# Substitutions in a minibinder against a ruminant lipocalin

The target is a lipocalin-family protein from Pecora, the group of ruminants that includes cattle and deer. Its site combines a strand surface, including Leu70, Phe75, Tyr77 and Val79, with loops bearing Leu46, Arg73, Phe120 and Glu121.

Target sequence: MRTLALTLTVALGLTSALQAQDNLSFQEPDVLGKWFITAVVETEGLTGDRVFPITFSALSDTHVWASTTLRTRGFCYDVDVVLEKTSRSGTYTASRGKTHVEVEELPTKDHLMFYCEGPFEAGRFRAAKLLSRNPDVNPEALEAFKKFAQRKGLSPEDIFTPQQTESCKPES

Starting binder: SEEDKNYTEEEVAAAEQLARELLASIGLPVNVKISSKDKDKSPAARMKKLFALYEFYLEIMKKRNQ

Computed backbone of the complex, before any changes:
Amino acid sequence: MRTLALTLTVALGLTSALQAQDNLSFQEPDVLGKWFITAVVETEGLTGDRVFPITFSALSDTHVWASTTLRTRGFCYDVDVVLEKTSRSGTYTASRGKTHVEVEELPTKDHLMFYCEGPFEAGRFRAAKLLSRNPDVNPEALEAFKKFAQRKGLSPEDIFTPQQTESCKPES
Amino acid sequence: SEEDKNYTEEEVAAAEQLARELLASIGLPVNVKISSKDKDKSPAARMKKLFALYEFYLEIMKKRNQ
């Protein structure tokens, strides 16, 4: 009777169904709030030595507002991007569907690995960024990010750790 | 004042839209609501900031042609 009861429990699939439900829920990374950009690798060199925090806000169940700062030529600009969720967890589009975005959350939920690619005039840009709740570089997160960059076809040797800047200063 | 500041609000708005479109064309979808800190600045000061953004776009485009 014991063996039959164990077989019936497994055959009914209650544990597997609950795990499948949990896996589907876990596929939605929690991107909301403020993040520091602690590591970057990119094909087009659009990021300098300094970066500003990026903030994600919910616009709706399907749209996320991303906001950061661009500093160039002594001026500071607000940069906003709308990310639209797709049917695949952790995957978004931007720029009217032209830009593809993939996000992976580390198990501790204090780091995101962010990959994007899209049109760049005659070609495509590709970039990966390591986002952290803390401005300090975490060595374990950086190692995970190197593997992530490799999976996306980016060179881990080109990863850099930019200086964090909390606020954009006027031209001095 | 006499500097190059004879810009109207309509001209500033058009320049903001153009800058947004140009940067979006290279994969930088910038909302050119320049900054809430800039609302109190003259049209000429805001236009100077938009010209700097346009020069940034030209610098990126120059790199691509090399």

The 66-residue binder met this site mainly through its second helix and the segment linking its helices. All structures and outcomes here were computed, and none was measured experimentally. Each trial applied two binder substitutions to the current lead, initially the starting design.

## Trial 1: leucine 18 to glutamate, valine 30 to isoleucine

This variant seemed, in prediction, to bind about as strongly as the current lead. Neither residue at position 18 touched the target steadily. The pose shifted, and Ile30 only grazed target Asp78, whereas Val30 had rested against target Val79.

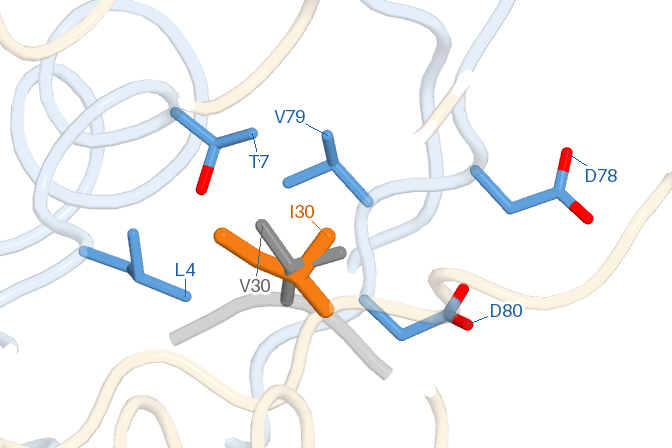
Valine 30 to isoleucine near target Asp78, Val79 and Asp80, with the old side chain gray, the new one orange and target residues blue. Each close-up shows one of several predicted models, with close polar atoms joined by dashes; the text counts only contacts that most of the models share.

## Trial 2: lysine 49 to arginine, leucine 53 to valine

Modelling placed this pair far below the current lead. Lys49 had lain against target Phe75 and Tyr77, and Leu53 against Tyr77, both also making hydrogen bonds. The variant had no reliable pose, so its contacts could not explain the loss.

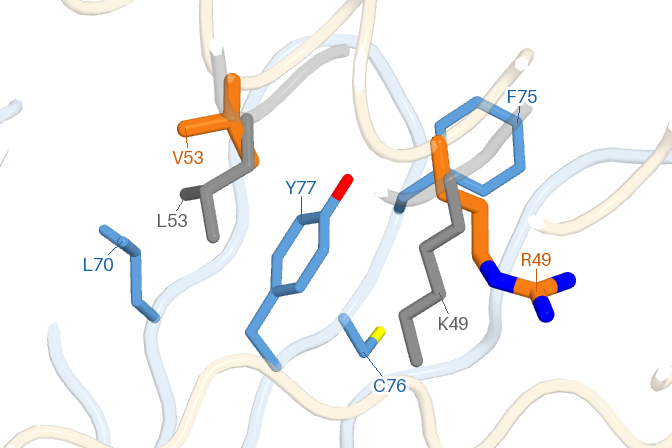
Lysine 49 to arginine and leucine 53 to valine, with target Leu70, Phe75, Cys76 and Tyr77.

## Trial 3: alanine 52 to valine, leucine 53 to isoleucine

Set against the current lead, this variant was a much weaker predicted binder. Ala52 had touched target Phe75, but again no dependable pose emerged. Valine and isoleucine branch close to the backbone, which may have strained the helix or crowded the target's aromatic rings.

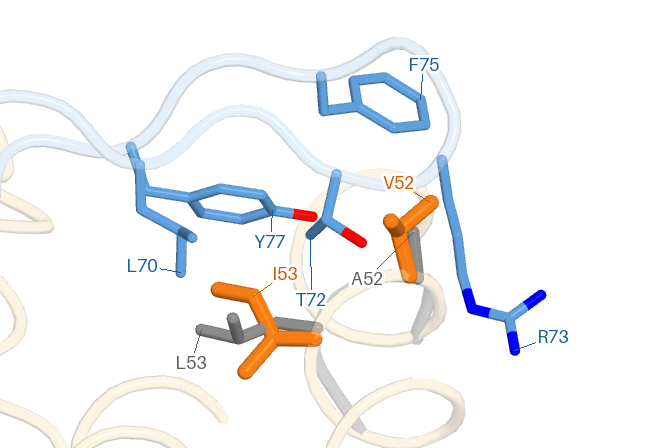
Alanine 52 to valine and leucine 53 to isoleucine, superimposed on the earlier pose beside target Arg73, Phe75 and Tyr77.

## Trial 4: asparagine 31 to threonine, serine 35 to alanine

Binding appeared about equal to the current lead's in the model. Thr31 formed a backbone hydrogen bond with target Asp80, which Asn31 had merely brushed. Ala35 lost serine's marginal contact with target Asp78, while binder Lys37 gained a salt bridge there. The added bonds brought no evident advantage.

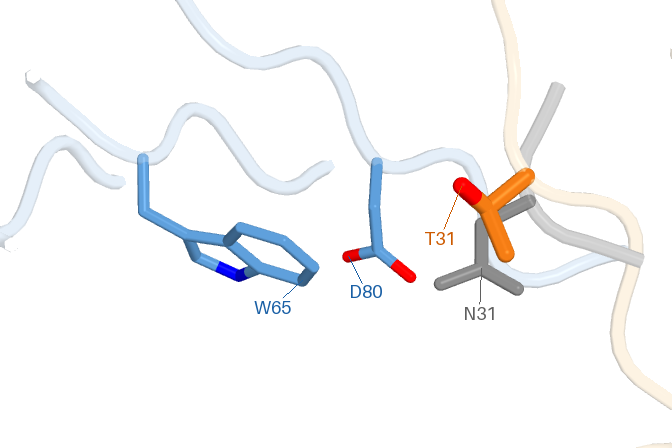
Asparagine 31 to threonine, with target Trp65 and Asp80.

## Trial 5: leucine 28 to tyrosine, valine 30 to methionine

Calculation put this pair level with the current lead. Tyr28 kept target Leu46 and added Leu70, while Met30 kept target Val79 and added Val81. Binder Asn31 and Lys33 gained bonds to target Asp80, but binder Pro29 lost Val81, perhaps offsetting the gains.

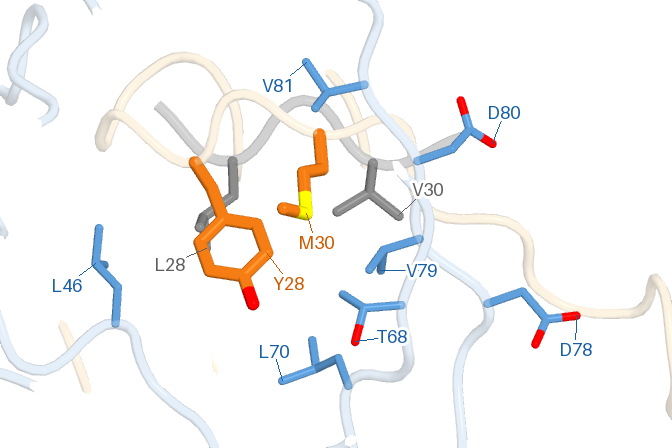
Leucine 28 to tyrosine and valine 30 to methionine, with target Leu46, Leu70, Val79 and Val81.

## Trial 6: isoleucine 34 to leucine, methionine 61 to isoleucine

This variant was predicted to bind more strongly than the current lead and replaced it, carrying both substitutions forward. Leu34 touched target Tyr77 less than isoleucine had, and Ile61 retained methionine's contact with target Glu121. The gain may have arisen elsewhere: binder Ile26 formed a backbone hydrogen bond with Glu121, and binder Leu28 reached target Phe120 and Phe125.

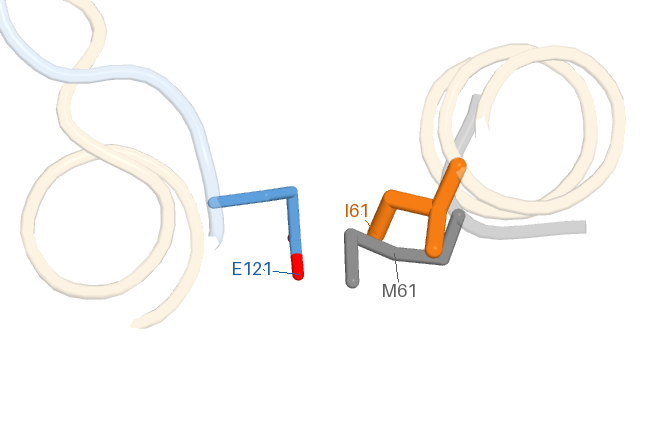
Methionine 61 to isoleucine beside target Glu121.

## Trial 7: phenylalanine 56 to tyrosine, arginine 64 to tyrosine

It seemed from the model that this variant bound less strongly than the current lead. Tyr56 kept target Thr72 but lost Leu70, suggesting that a hydroxyl suited this nonpolar contact poorly. Tyr64 still touched target Phe120 and Glu44, without arginine's salt bridge to the latter.

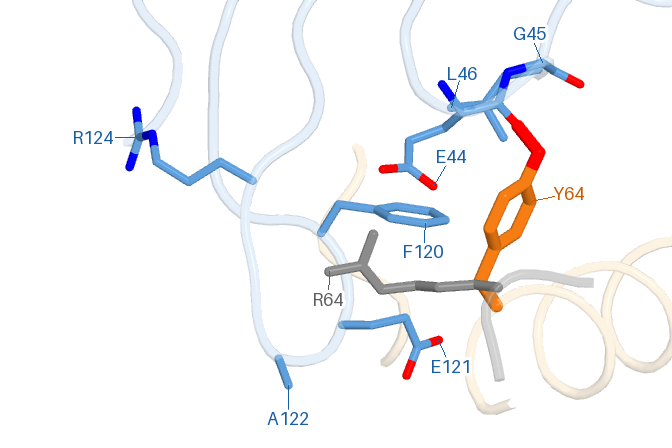
Arginine 64 to tyrosine, with target Glu44, Leu46 and Phe120.

## Trial 8: leucine 28 to arginine, lysine 49 to tryptophan

The computed binding of this pair fell below the current lead's. Trp49 preserved lysine's contacts, but Arg28 retained only target Leu46, losing Phe120 and Phe125. Binder Pro29 and Val32 also lost contacts. A charge in this hydrophobic patch was a plausible cause.

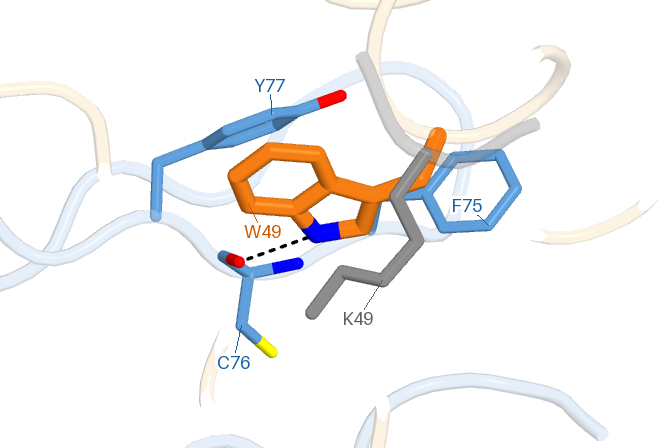
Lysine 49 to tryptophan, with target Phe75, Cys76 and Tyr77.

## Trial 9: lysine 33 to histidine, alanine 52 to valine

Compared with the current lead, this variant was a weaker predicted binder. His33 kept the backbone bond to target Asp78 but exchanged a salt bridge with Asp80 for a hydrogen bond. Val52 retained target Arg73 and Phe75, while binder Glu55 lost Arg73. Reduced charge or added bulk could have been responsible.

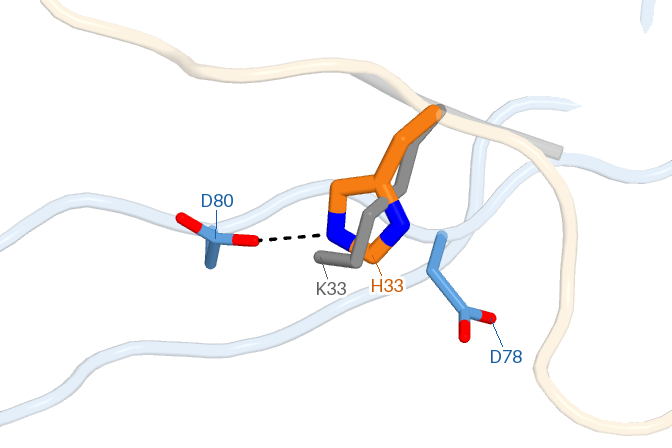
Lysine 33 to histidine, with target Asp78 and Asp80.

## Trial 10: serine 35 to arginine, arginine 64 to tyrosine

This variant's predicted binding exceeded the current lead's, and it became the lead with both substitutions. Arg35 lay against target Cys76 and Asp78, which serine had scarcely reached, and hydrogen-bonded to the backbone of target Cys168. Tyr64 gave up the salt bridge but contacted target Glu44, Leu46 and Phe120 and bonded to the Gly45 backbone.

Both side chains combined broad contact with a hydrogen bond, although neither was tested alone. The result also cast suspicion on Tyr56 in trial 7.

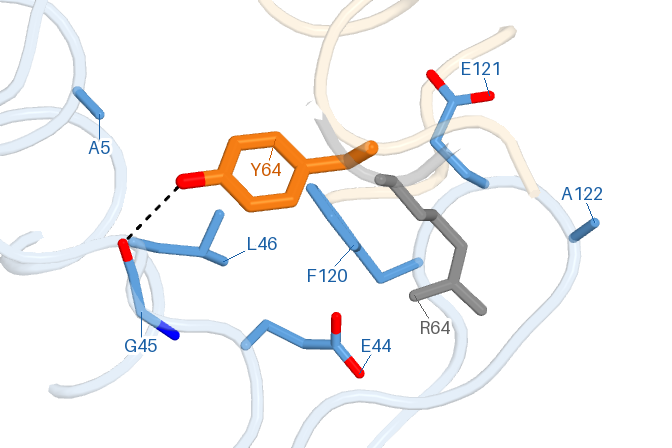
Arginine 64 to tyrosine, with target Glu44, Gly45, Leu46 and Phe120.

## Trial 11: leucine 18 to glutamate, phenylalanine 56 to tyrosine

This variant appeared in the calculations to bind far less strongly than the current lead. Tyr56 kept target Leu70 and Thr72 and bonded to the Leu46 backbone, but the pose shifted and binder Ile26, Leu34 and Ser36 lost interactions. Glu18 made no steady contact and had been tolerated earlier, so the hydroxyl was the likelier cause.

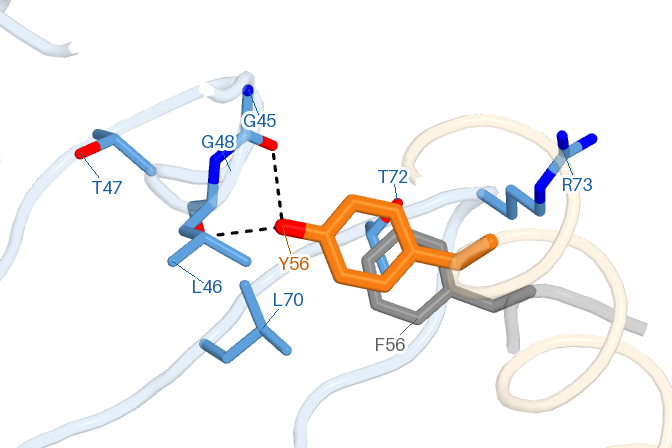
Phenylalanine 56 to tyrosine, with target Leu46, Leu70 and Thr72.

## Trial 12: phenylalanine 56 to leucine, asparagine 65 to serine

Prediction placed this pair well beneath the current lead. Leu56 hardly reached target Leu70 and Thr72, probably leaving the ring's space underfilled. Ser65 lost asparagine's faint contacts with target Glu121 and Ala122, and binder Ile26 lost its backbone bond to Glu121.

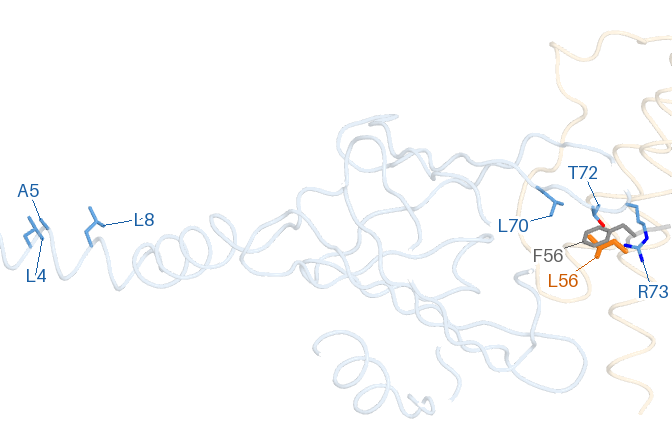
Phenylalanine 56 to leucine, with target Leu70, Thr72 and Arg73.

## Trial 13: glutamate 55 to aspartate, tyrosine 64 to leucine

Beside the current lead, this variant was a far weaker binder in the model. Asp55 stayed against target Arg73 and added a hydrogen bond. Leu64 touched target Phe120 and Glu121 but lost Glu44, Gly45 and Leu46, suggesting that tyrosine's reach and hydroxyl mattered.

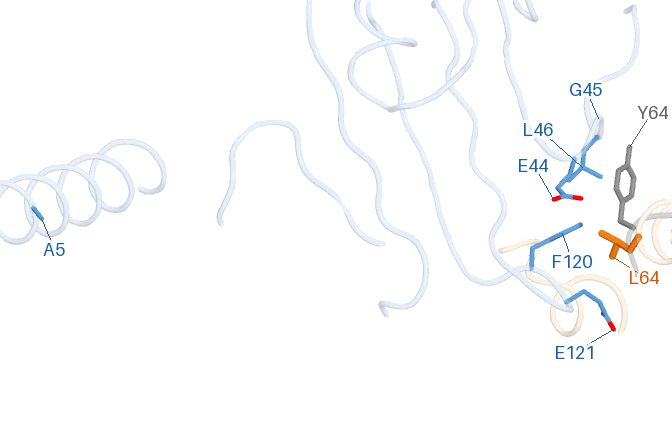
Tyrosine 64 to leucine, with target Glu44, Gly45, Leu46 and Phe120.

## Trial 14: valine 30 to tryptophan, isoleucine 60 to valine

The model suggested that this variant bound much less strongly than the current lead. Trp30 kept target Val79 and added Leu70, while Val60 kept target Phe120 and added Leu46. However, binder Ile26, Leu28 and Leu34 lost interactions, so the new contacts may have come at their expense.

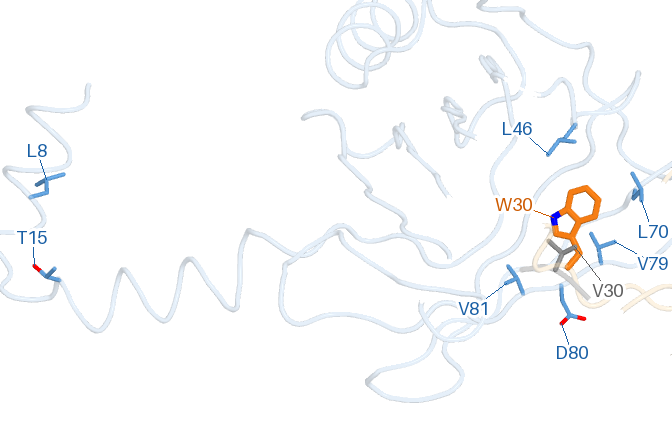
Valine 30 to tryptophan, with target Leu46, Leu70 and Val79.

## Trial 15: valine 30 to tryptophan, glutamate 55 to serine

Predicted binding for this pair was on a par with the current lead's. Trp30 kept target Val79 and added Leu46, and Ser55, like glutamate, touched target Arg73. Tryptophan could thus be accommodated, which pointed toward Val60, or its combination with Trp30, in trial 14.

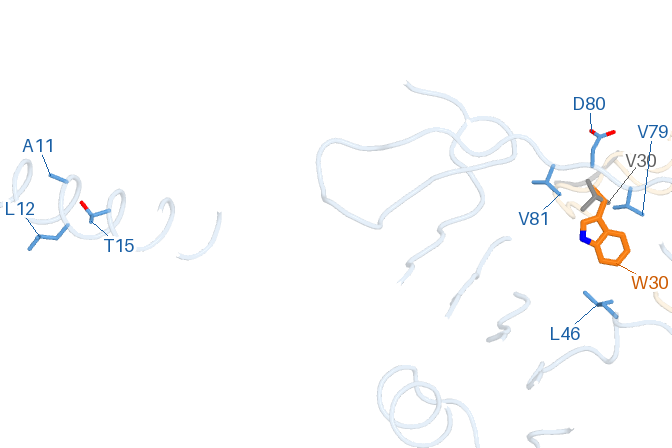
Valine 30 to tryptophan, with target Leu46, Val79 and Val81.

## Trial 16: proline 29 to asparagine, asparagine 65 to serine

Relative to the current lead, this variant was expected to be a weaker binder. Pro29 had fitted against target Ala94, Ser95 and Thr99, whereas Asn29 kept only Ser95. Ser65 again lacked steady contact. Proline's rigid ring may have held the loop in place.

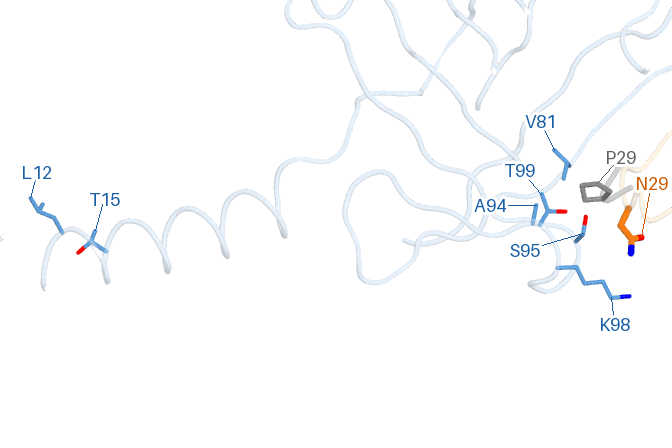
Proline 29 to asparagine, with target Ala94, Ser95 and Thr99.

## Trial 17: leucine 34 to valine, lysine 48 to methionine

This variant seemed to bind far more weakly than the current lead when modelled. The shorter Val34 lost target Tyr77, and Met48 only skimmed target Phe75, where lysine had rested. The pose shifted and binder Ile26, Leu28 and Pro29 lost interactions, suggesting that these aromatic contacts helped position the binder.

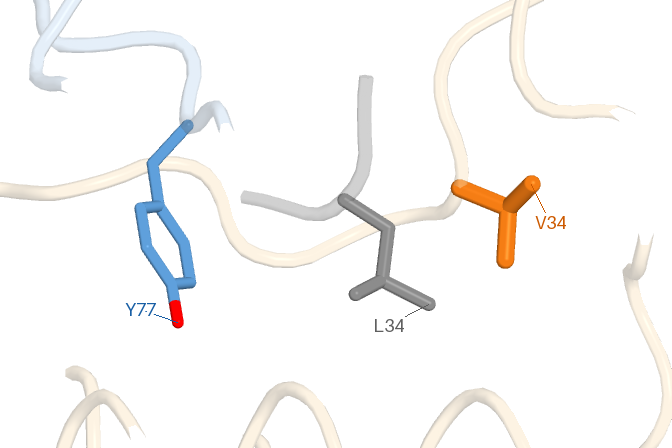
Leucine 34 to valine beside target Tyr77.

## The resulting design

The best design came from trial 10 and carried Leu34, Arg35, Ile61 and Tyr64. It was predicted to bind far better than the starting design, with a confidently modelled interface.

Final binder: SEEDKNYTEEEVAAAEQLARELLASIGLPVNVKLRSKDKDKSPAARMKKLFALYEFYLEIIKKYNQ

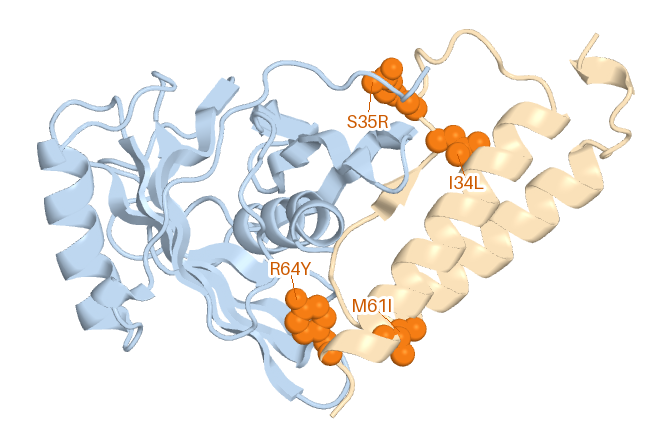
The final complex, with the target pale blue, the binder pale orange and side chains differing from the start as orange spheres.

## What the target wants from a binder

Although paired substitutions left individual contributions uncertain, the predictions favored broad hydrophobic contact: binder Phe56 against target Leu70 and Thr72, binder Leu34 and Leu53 against target Tyr77, and binder Ile26, Leu28 and Ile60 against target Phe120. Binder Lys48, Lys49 and the small Ala52 covered target Phe75, while Pro29 and Ile61 met target loops.

The favored polar arrangement paired binder residues 31 to 33 with the target strand at Asp78 and Asp80. It included salt bridges from binder Lys33 to Asp80 and binder Glu59 to target Arg73, with the long Arg35 and Tyr64 reaching the target backbone.

Binder positions 30 and 55 tolerated some variation. The predictions argued against tyrosine or leucine at 56, valine or isoleucine at 53, valine at 52, arginine at 28, replacing Pro29, and shortening the side chains at 34, 60 or 64.